# A nanobody against the B5 domain of a phenylalanine–tRNA ligase

The surface this nanobody covers centres on a helix bearing both charged and hydrophobic side chains, with neighbouring loops, a strand and part of another helix around it. The target is the B5 domain of the chloroplastic phenylalanine–tRNA ligase beta subunit from Gracilaria tenuistipitata var. liui. All structures and binding outcomes here are computed, not measured.

Target sequence: NISRILFIDKVKIQNILGSVKIGSYNYLTVKEIFTLLERLNFLPIYDSLKSSFKIHIPVYRQDDIVRPIDVIEEVARIYGFDNFIS

Starting nanobody: DVQLVESGGGLVQPGGSLRLSCAASGFTFSTYDMGWFRQAPGKEREFIGAIWNIGGITFYAVSVKGRFTISRDNSKNTLYLQMNSLRPEDTAVYYCAAVREGDIDRAGDIDYWGQGTLVTVSS

Numbering runs sequentially along each chain, without an antibody scheme. Initially, the binder's CDR1 and CDR2 loops meet target Lys31 and its surroundings, while CDR3 lies against target Tyr27, Thr29 and Val30. Each trial makes a replacement in the binder and compares it with the template, the best design so far.

## Trial 1: D109E

Q: How should the D109E variant rank against the template in predicted binding?

A: Above it. In CDR3, Asp109 hydrogen-bonds to target Tyr27, whereas the longer glutamate has no steady partner. Elsewhere, binder Phe47 and Asp105 gain contact with target Ser48 and Tyr46, respectively, and binder Asp103 forms a salt bridge with target Lys10. The benefit may therefore be indirect. D109E joins the template.

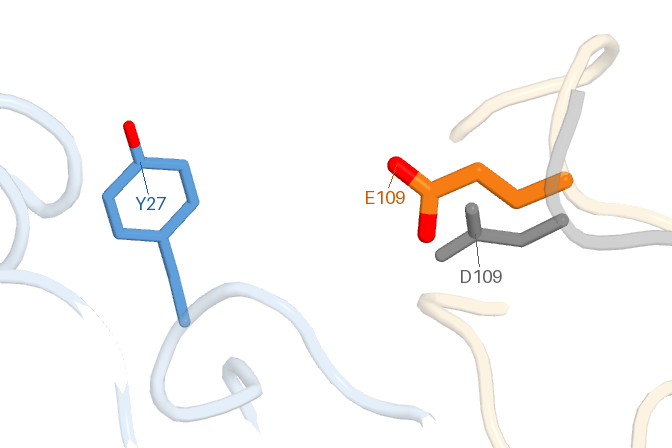
D109E near target Tyr27, with the old side chain gray, the new one orange and target residues blue. Here and below, any dashes link polar atoms that lie close in one sampled model; a bond that most other predictions lack is treated as absent in the text.

## Trial 2: D105V

Q: Is the D105V variant worth pursuing for binding?

A: No, it is predicted to bind far worse. Asp105 in CDR3 hydrogen-bonds to target Tyr46 and rests against both that residue and target Ser48. With valine, the binder cannot be placed reliably. Valine's side chain cannot accept a hydrogen bond, which may explain the loss.

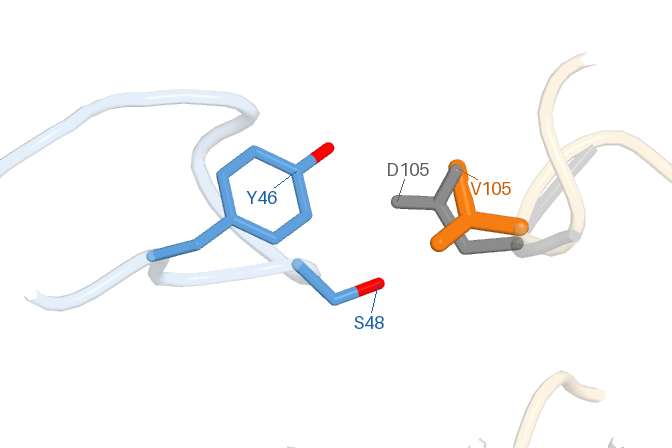
D105V laid onto the template's pose, beside target Tyr46 and Ser48.

## Trial 3: N53R

Q: Is N53R predicted to strengthen or weaken binding?

A: It is predicted to weaken it greatly. Asn53 in CDR2 hydrogen-bonds to target Lys31, and the arginine variant yields no trustworthy complex. A long, positive side chain probably suits this lysine poorly compared with a small, neutral acceptor.

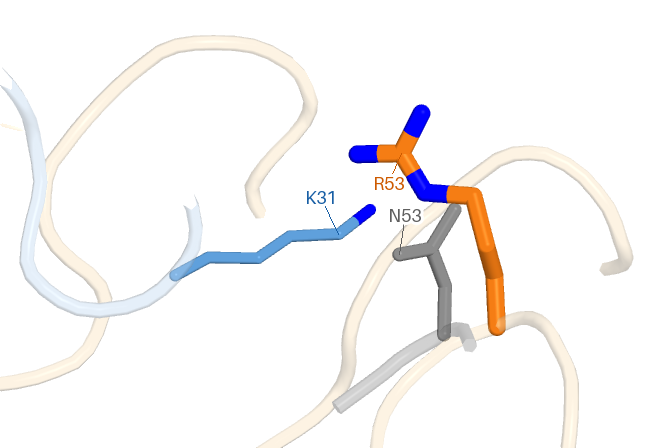
N53R beside target Lys31.

## Trial 4: W52Y

Q: Where should W52Y rank against the template?

A: Far below it in predicted binding. Trp52 in CDR2 lies against target Val30, Lys31 and Phe34. Tyrosine is also aromatic, yet leaves the binding arrangement uncertain. Its single ring may cover too little of this largely nonpolar patch.

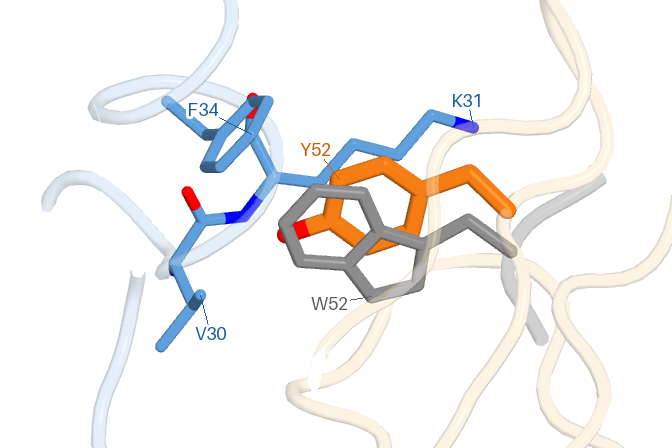
W52Y with target Val30, Lys31 and Phe34.

## Trial 5: W52E

Q: Is W52E worth taking further?

A: No, its expected binding is much worse. Glutamate replaces the broad ring over target Val30, Lys31 and Phe34, and no dependable pose emerges. Any attraction to the lysine apparently cannot repay the loss of hydrophobic contact.

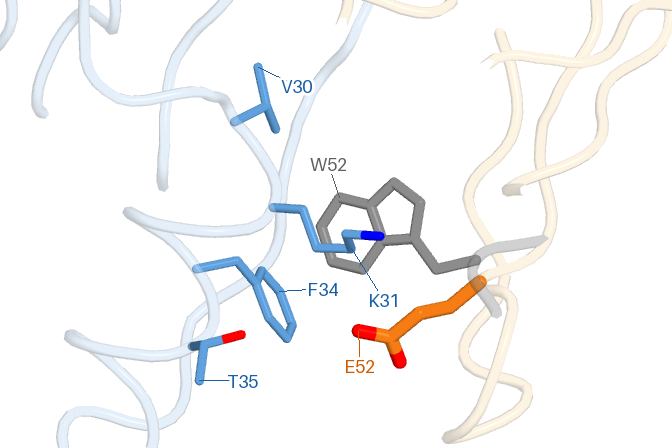
W52E laid onto the template's pose, with target Val30, Lys31, Phe34 and Thr35.

## Trial 6: D103F

Q: Is D103F expected to strengthen or weaken binding?

A: It is expected to weaken it sharply. Asp103 in CDR3 pairs with target Lys10, touches target Thr29 and Val30, and hydrogen-bonds to that valine's backbone. Phenylalanine gives no convincing placement, plausibly because its ring can make neither polar link.

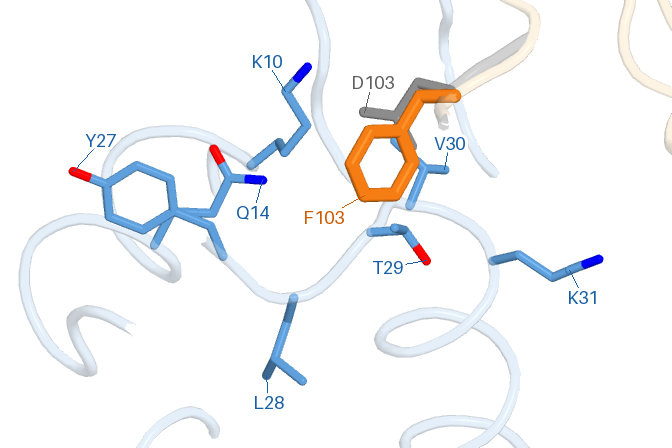
D103F laid onto the template's pose, among target residues including Lys10, Thr29 and Val30.

## Trial 7: D33Y

Q: How should D33Y rank beside the template?

A: Far lower in computed binding. Asp33 in CDR1 sits against target Lys31 and forms a salt bridge with it. Tyrosine removes the charge and adds bulk, either of which could explain why the complex is no longer modelled with confidence.

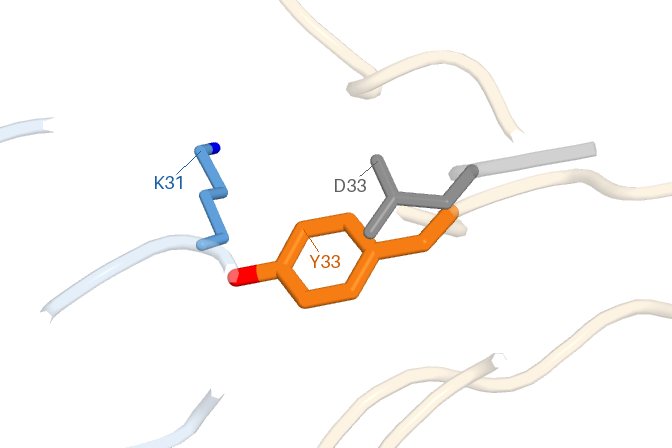
D33Y beside target Lys31.

## Trial 8: G55R

Q: Is G55R worth pursuing for binding?

A: Yes, it is predicted to bind better. Gly55 in CDR2 has no lasting contact with the target, while arginine reaches target Glu38 and forms a salt bridge. The gain likely comes from adding a charge pair at a previously unused position. G55R is carried forward with D109E.

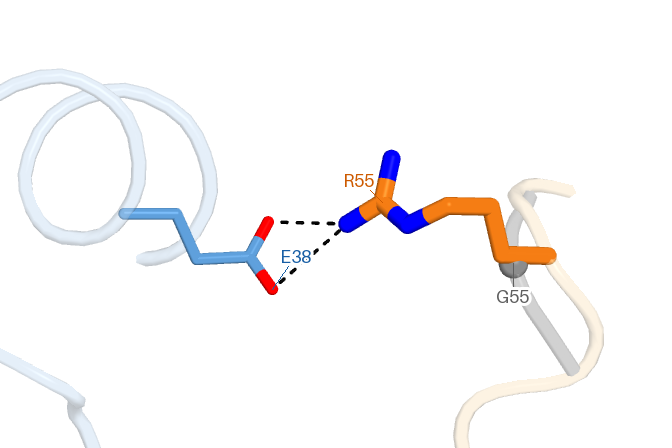
G55R beside target Glu38.

## Trial 9: D33P

Q: Is D33P predicted to strengthen or weaken binding?

A: The prediction is a large weakening. Proline cannot reproduce the salt bridge from binder Asp33 to target Lys31, and the binder's position becomes uncertain. Its ring may also strain the CDR1 backbone.

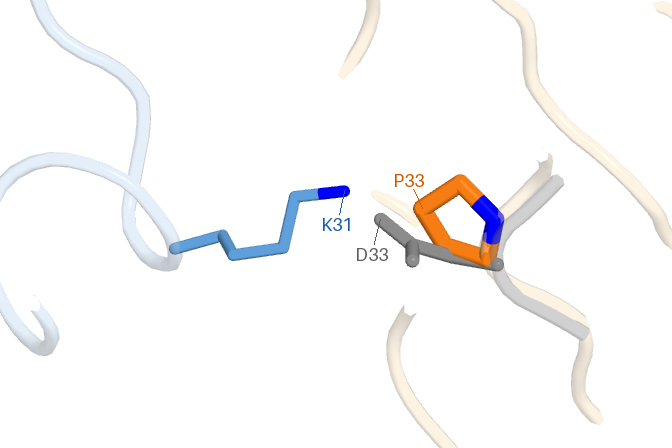
D33P laid onto the template's pose, near target Lys31.

## Trial 10: D103L

Q: Where does D103L rank against the template?

A: Far below it in modelled binding, with no reliable pose. Leucine is closer to aspartate in size than phenylalanine is, but it too cannot pair with target Lys10 or accept a hydrogen bond from the backbone of target Val30. This suggests that polar chemistry matters here beyond size.

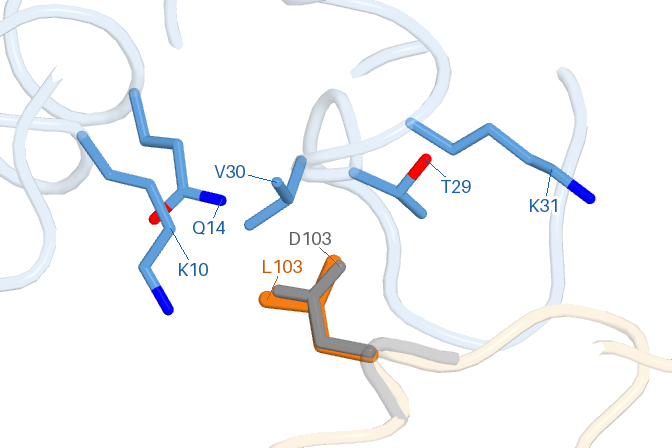
D103L laid onto the template's pose, among target residues including Lys10, Thr29 and Val30.

## Trial 11: W52Y

Q: Is W52Y worth pursuing now that the template carries G55R?

A: No, predicted binding is again far worse. The template's Trp52 still covers target Val30, Lys31 and Phe34, and tyrosine again gives no credible complex. The added salt bridge nearby does not appear to compensate for the smaller ring.

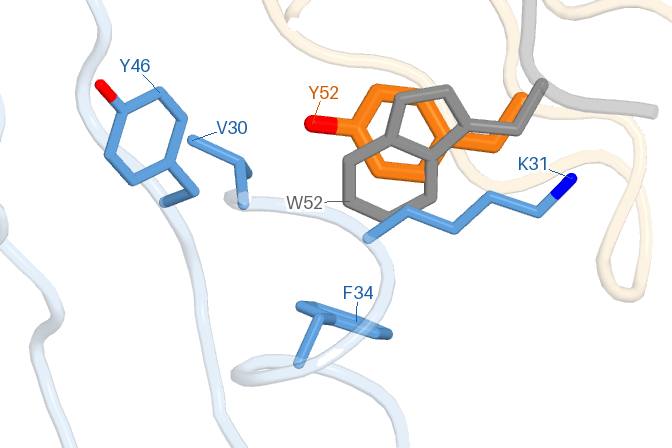
W52Y with target Val30, Lys31, Phe34 and Tyr46.

## Trial 12: D33Q

Q: Should D33Q strengthen or weaken predicted binding?

A: It is predicted to weaken it greatly. Glutamine can form hydrogen bonds but lacks the charge for a salt bridge to target Lys31, and the variant cannot be positioned with confidence. Polarity alone seems insufficient here.

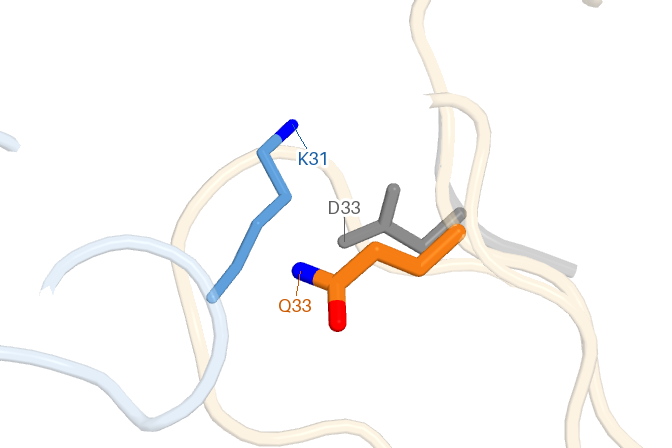
D33Q beside target Lys31.

## Trial 13: D33E

Q: How should D33E rank against the template?

A: Far below it in predicted binding. Glutamate keeps both the packing and the salt bridge with target Lys31, so the contacts do not explain the drop. Together with the tyrosine, proline and glutamine results, this suggests that the position needs aspartate's short reach as well as its charge.

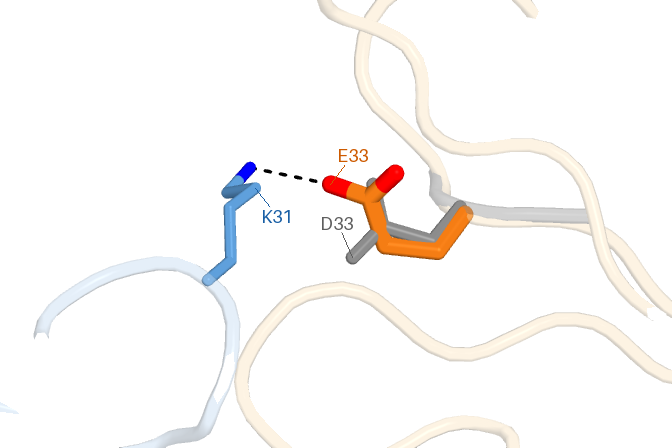
D33E beside target Lys31.

## Trial 14: E101R

Q: Is E101R worth taking further?

A: Yes, its computed binding is better. Glu101 in CDR3 hydrogen-bonds to the side chain and backbone of target Ser24. Arginine instead bonds to the backbones of target Tyr25 and Tyr27, lies against target Tyr25 and Thr29, and forms a salt bridge with target Glu32. Its length and positive, hydrogen-donating tip seem well matched to this site.

Binder Glu109 also gains a hydrogen bond to target Tyr25, while binder Asp103 loses contact with target Thr29. E101R joins the template.

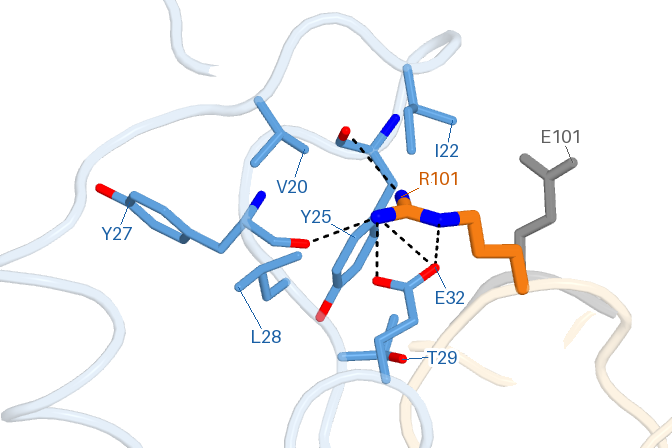
E101R among target residues including Tyr25, Tyr27, Thr29 and Glu32.

## Trial 15: R101G

Q: Is R101G predicted to strengthen or weaken binding?

A: It is predicted to weaken it. Glycine only grazes target Thr29, giving up arginine's hydrogen bonds to the target backbone and its salt bridge. Binder Glu109 loses its bond to target Tyr25, although binder Asp103 regains contact with target Thr29. This suggests that arginine contributes through its own contacts, beyond simply removing glutamate. Arg101 stays in the template.

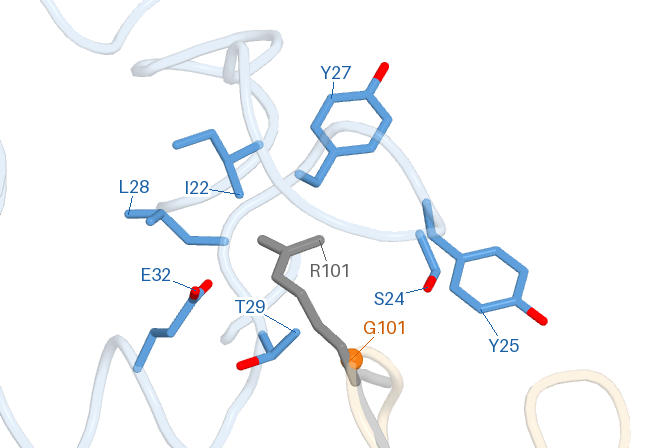
R101G among target residues including Tyr25, Tyr27, Thr29 and Glu32.

## Trial 16: D105S

Q: Where should D105S rank against the template?

A: Far lower in expected binding. Binder Asp105 touches and hydrogen-bonds to target Tyr46, whereas serine holds no steady contact. Binder Arg101 also loses its bond to the backbone of target Tyr25, and binder Asp103 loses its polar links to target Lys10 and Val30. Aspartate may help seat CDR3 in a way that neither serine nor valine can.

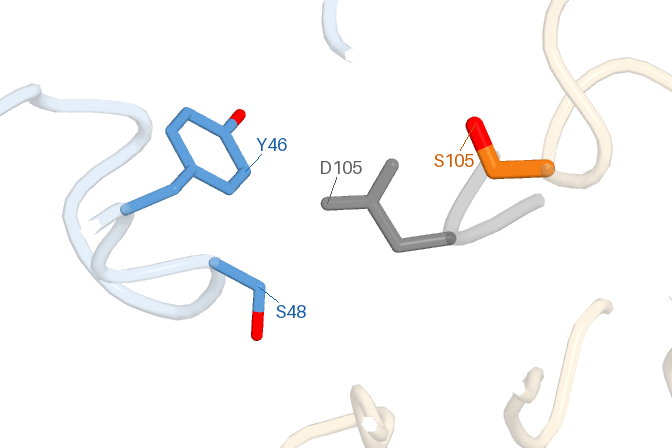
D105S beside target Tyr46 and Ser48.

## Trial 17: W52D

Q: Is W52D worth pursuing for binding?

A: No, it is predicted to bind far worse, and its placement is unreliable. Short, charged aspartate offers little to replace tryptophan's cover over target Val30, Lys31 and Phe34. As with tyrosine and glutamate, the likely problem is too little nonpolar surface.

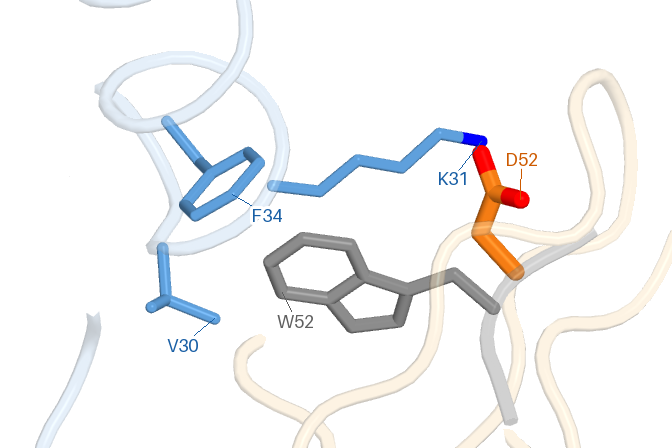
W52D with target Val30, Lys31 and Phe34.

## Trial 18: D103T

Q: Is D103T expected to strengthen or weaken binding?

A: It is expected to weaken it greatly. Threonine retains none of aspartate's steady contacts with target Lys10 and Val30. Hydrogen bonds also disappear from binder Arg101, Asp105 and Glu109 to the target's Tyr27 backbone, Tyr46 and Tyr25, respectively. Like phenylalanine and leucine, threonine lacks the carboxylate that appears to anchor this loop.

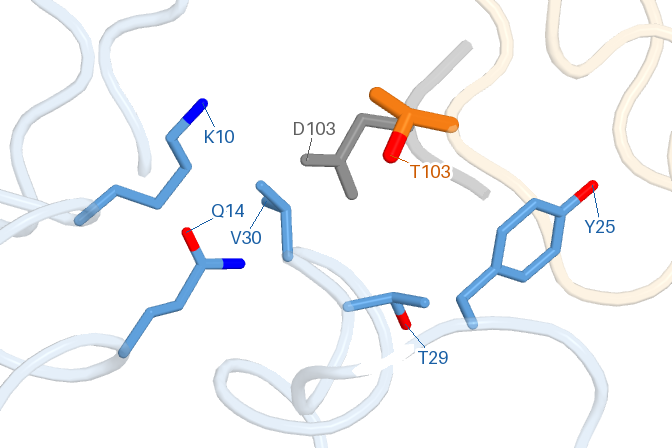
D103T among target residues including Lys10, Tyr25 and Val30.

## What this target wants from a binder

The best design is D109E+G55R+E101R. Its predicted binding is far better than that of the starting nanobody, and its interface is modelled with confidence.

Final sequence: DVQLVESGGGLVQPGGSLRLSCAASGFTFSTYDMGWFRQAPGKEREFIGAIWNIRGITFYAVSVKGRFTISRDNSKNTLYLQMNSLRPEDTAVYYCAAVRRGDIDRAGEIDYWGQGTLVTVSS

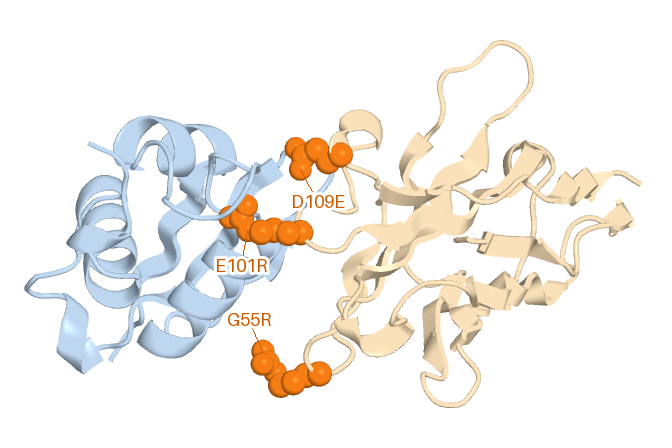
The whole final complex, with the target pale blue, the binder pale orange and the side chains of D109E+G55R+E101R as orange spheres.

At the central helix, the predictions favor a broad tryptophan at binder position 52 over target Val30, Lys31 and Phe34, with short binder side chains, Asp33 and Asn53, engaging that lysine. In CDR3 they favor Asp103 for target Lys10 and the Val30 backbone, and Asp105 for target Tyr46.

Around this core, they favor arginine where it can reach an acidic partner: binder position 55 for target Glu38, and position 101 for target Glu32 and the nearby loop backbone. Glutamate is preferred to aspartate at binder position 109, though its initial benefit seems indirect.

The predictions argue against shrinking binder Trp52, putting arginine at position 53 beside target Lys31, stripping away the side chain of binder Arg101, or exchanging the aspartates at 33, 103 and 105 for neutral residues. Even the conservative replacements W52Y and D33E carry large predicted costs, so side-chain shape and length appear to matter alongside chemical class.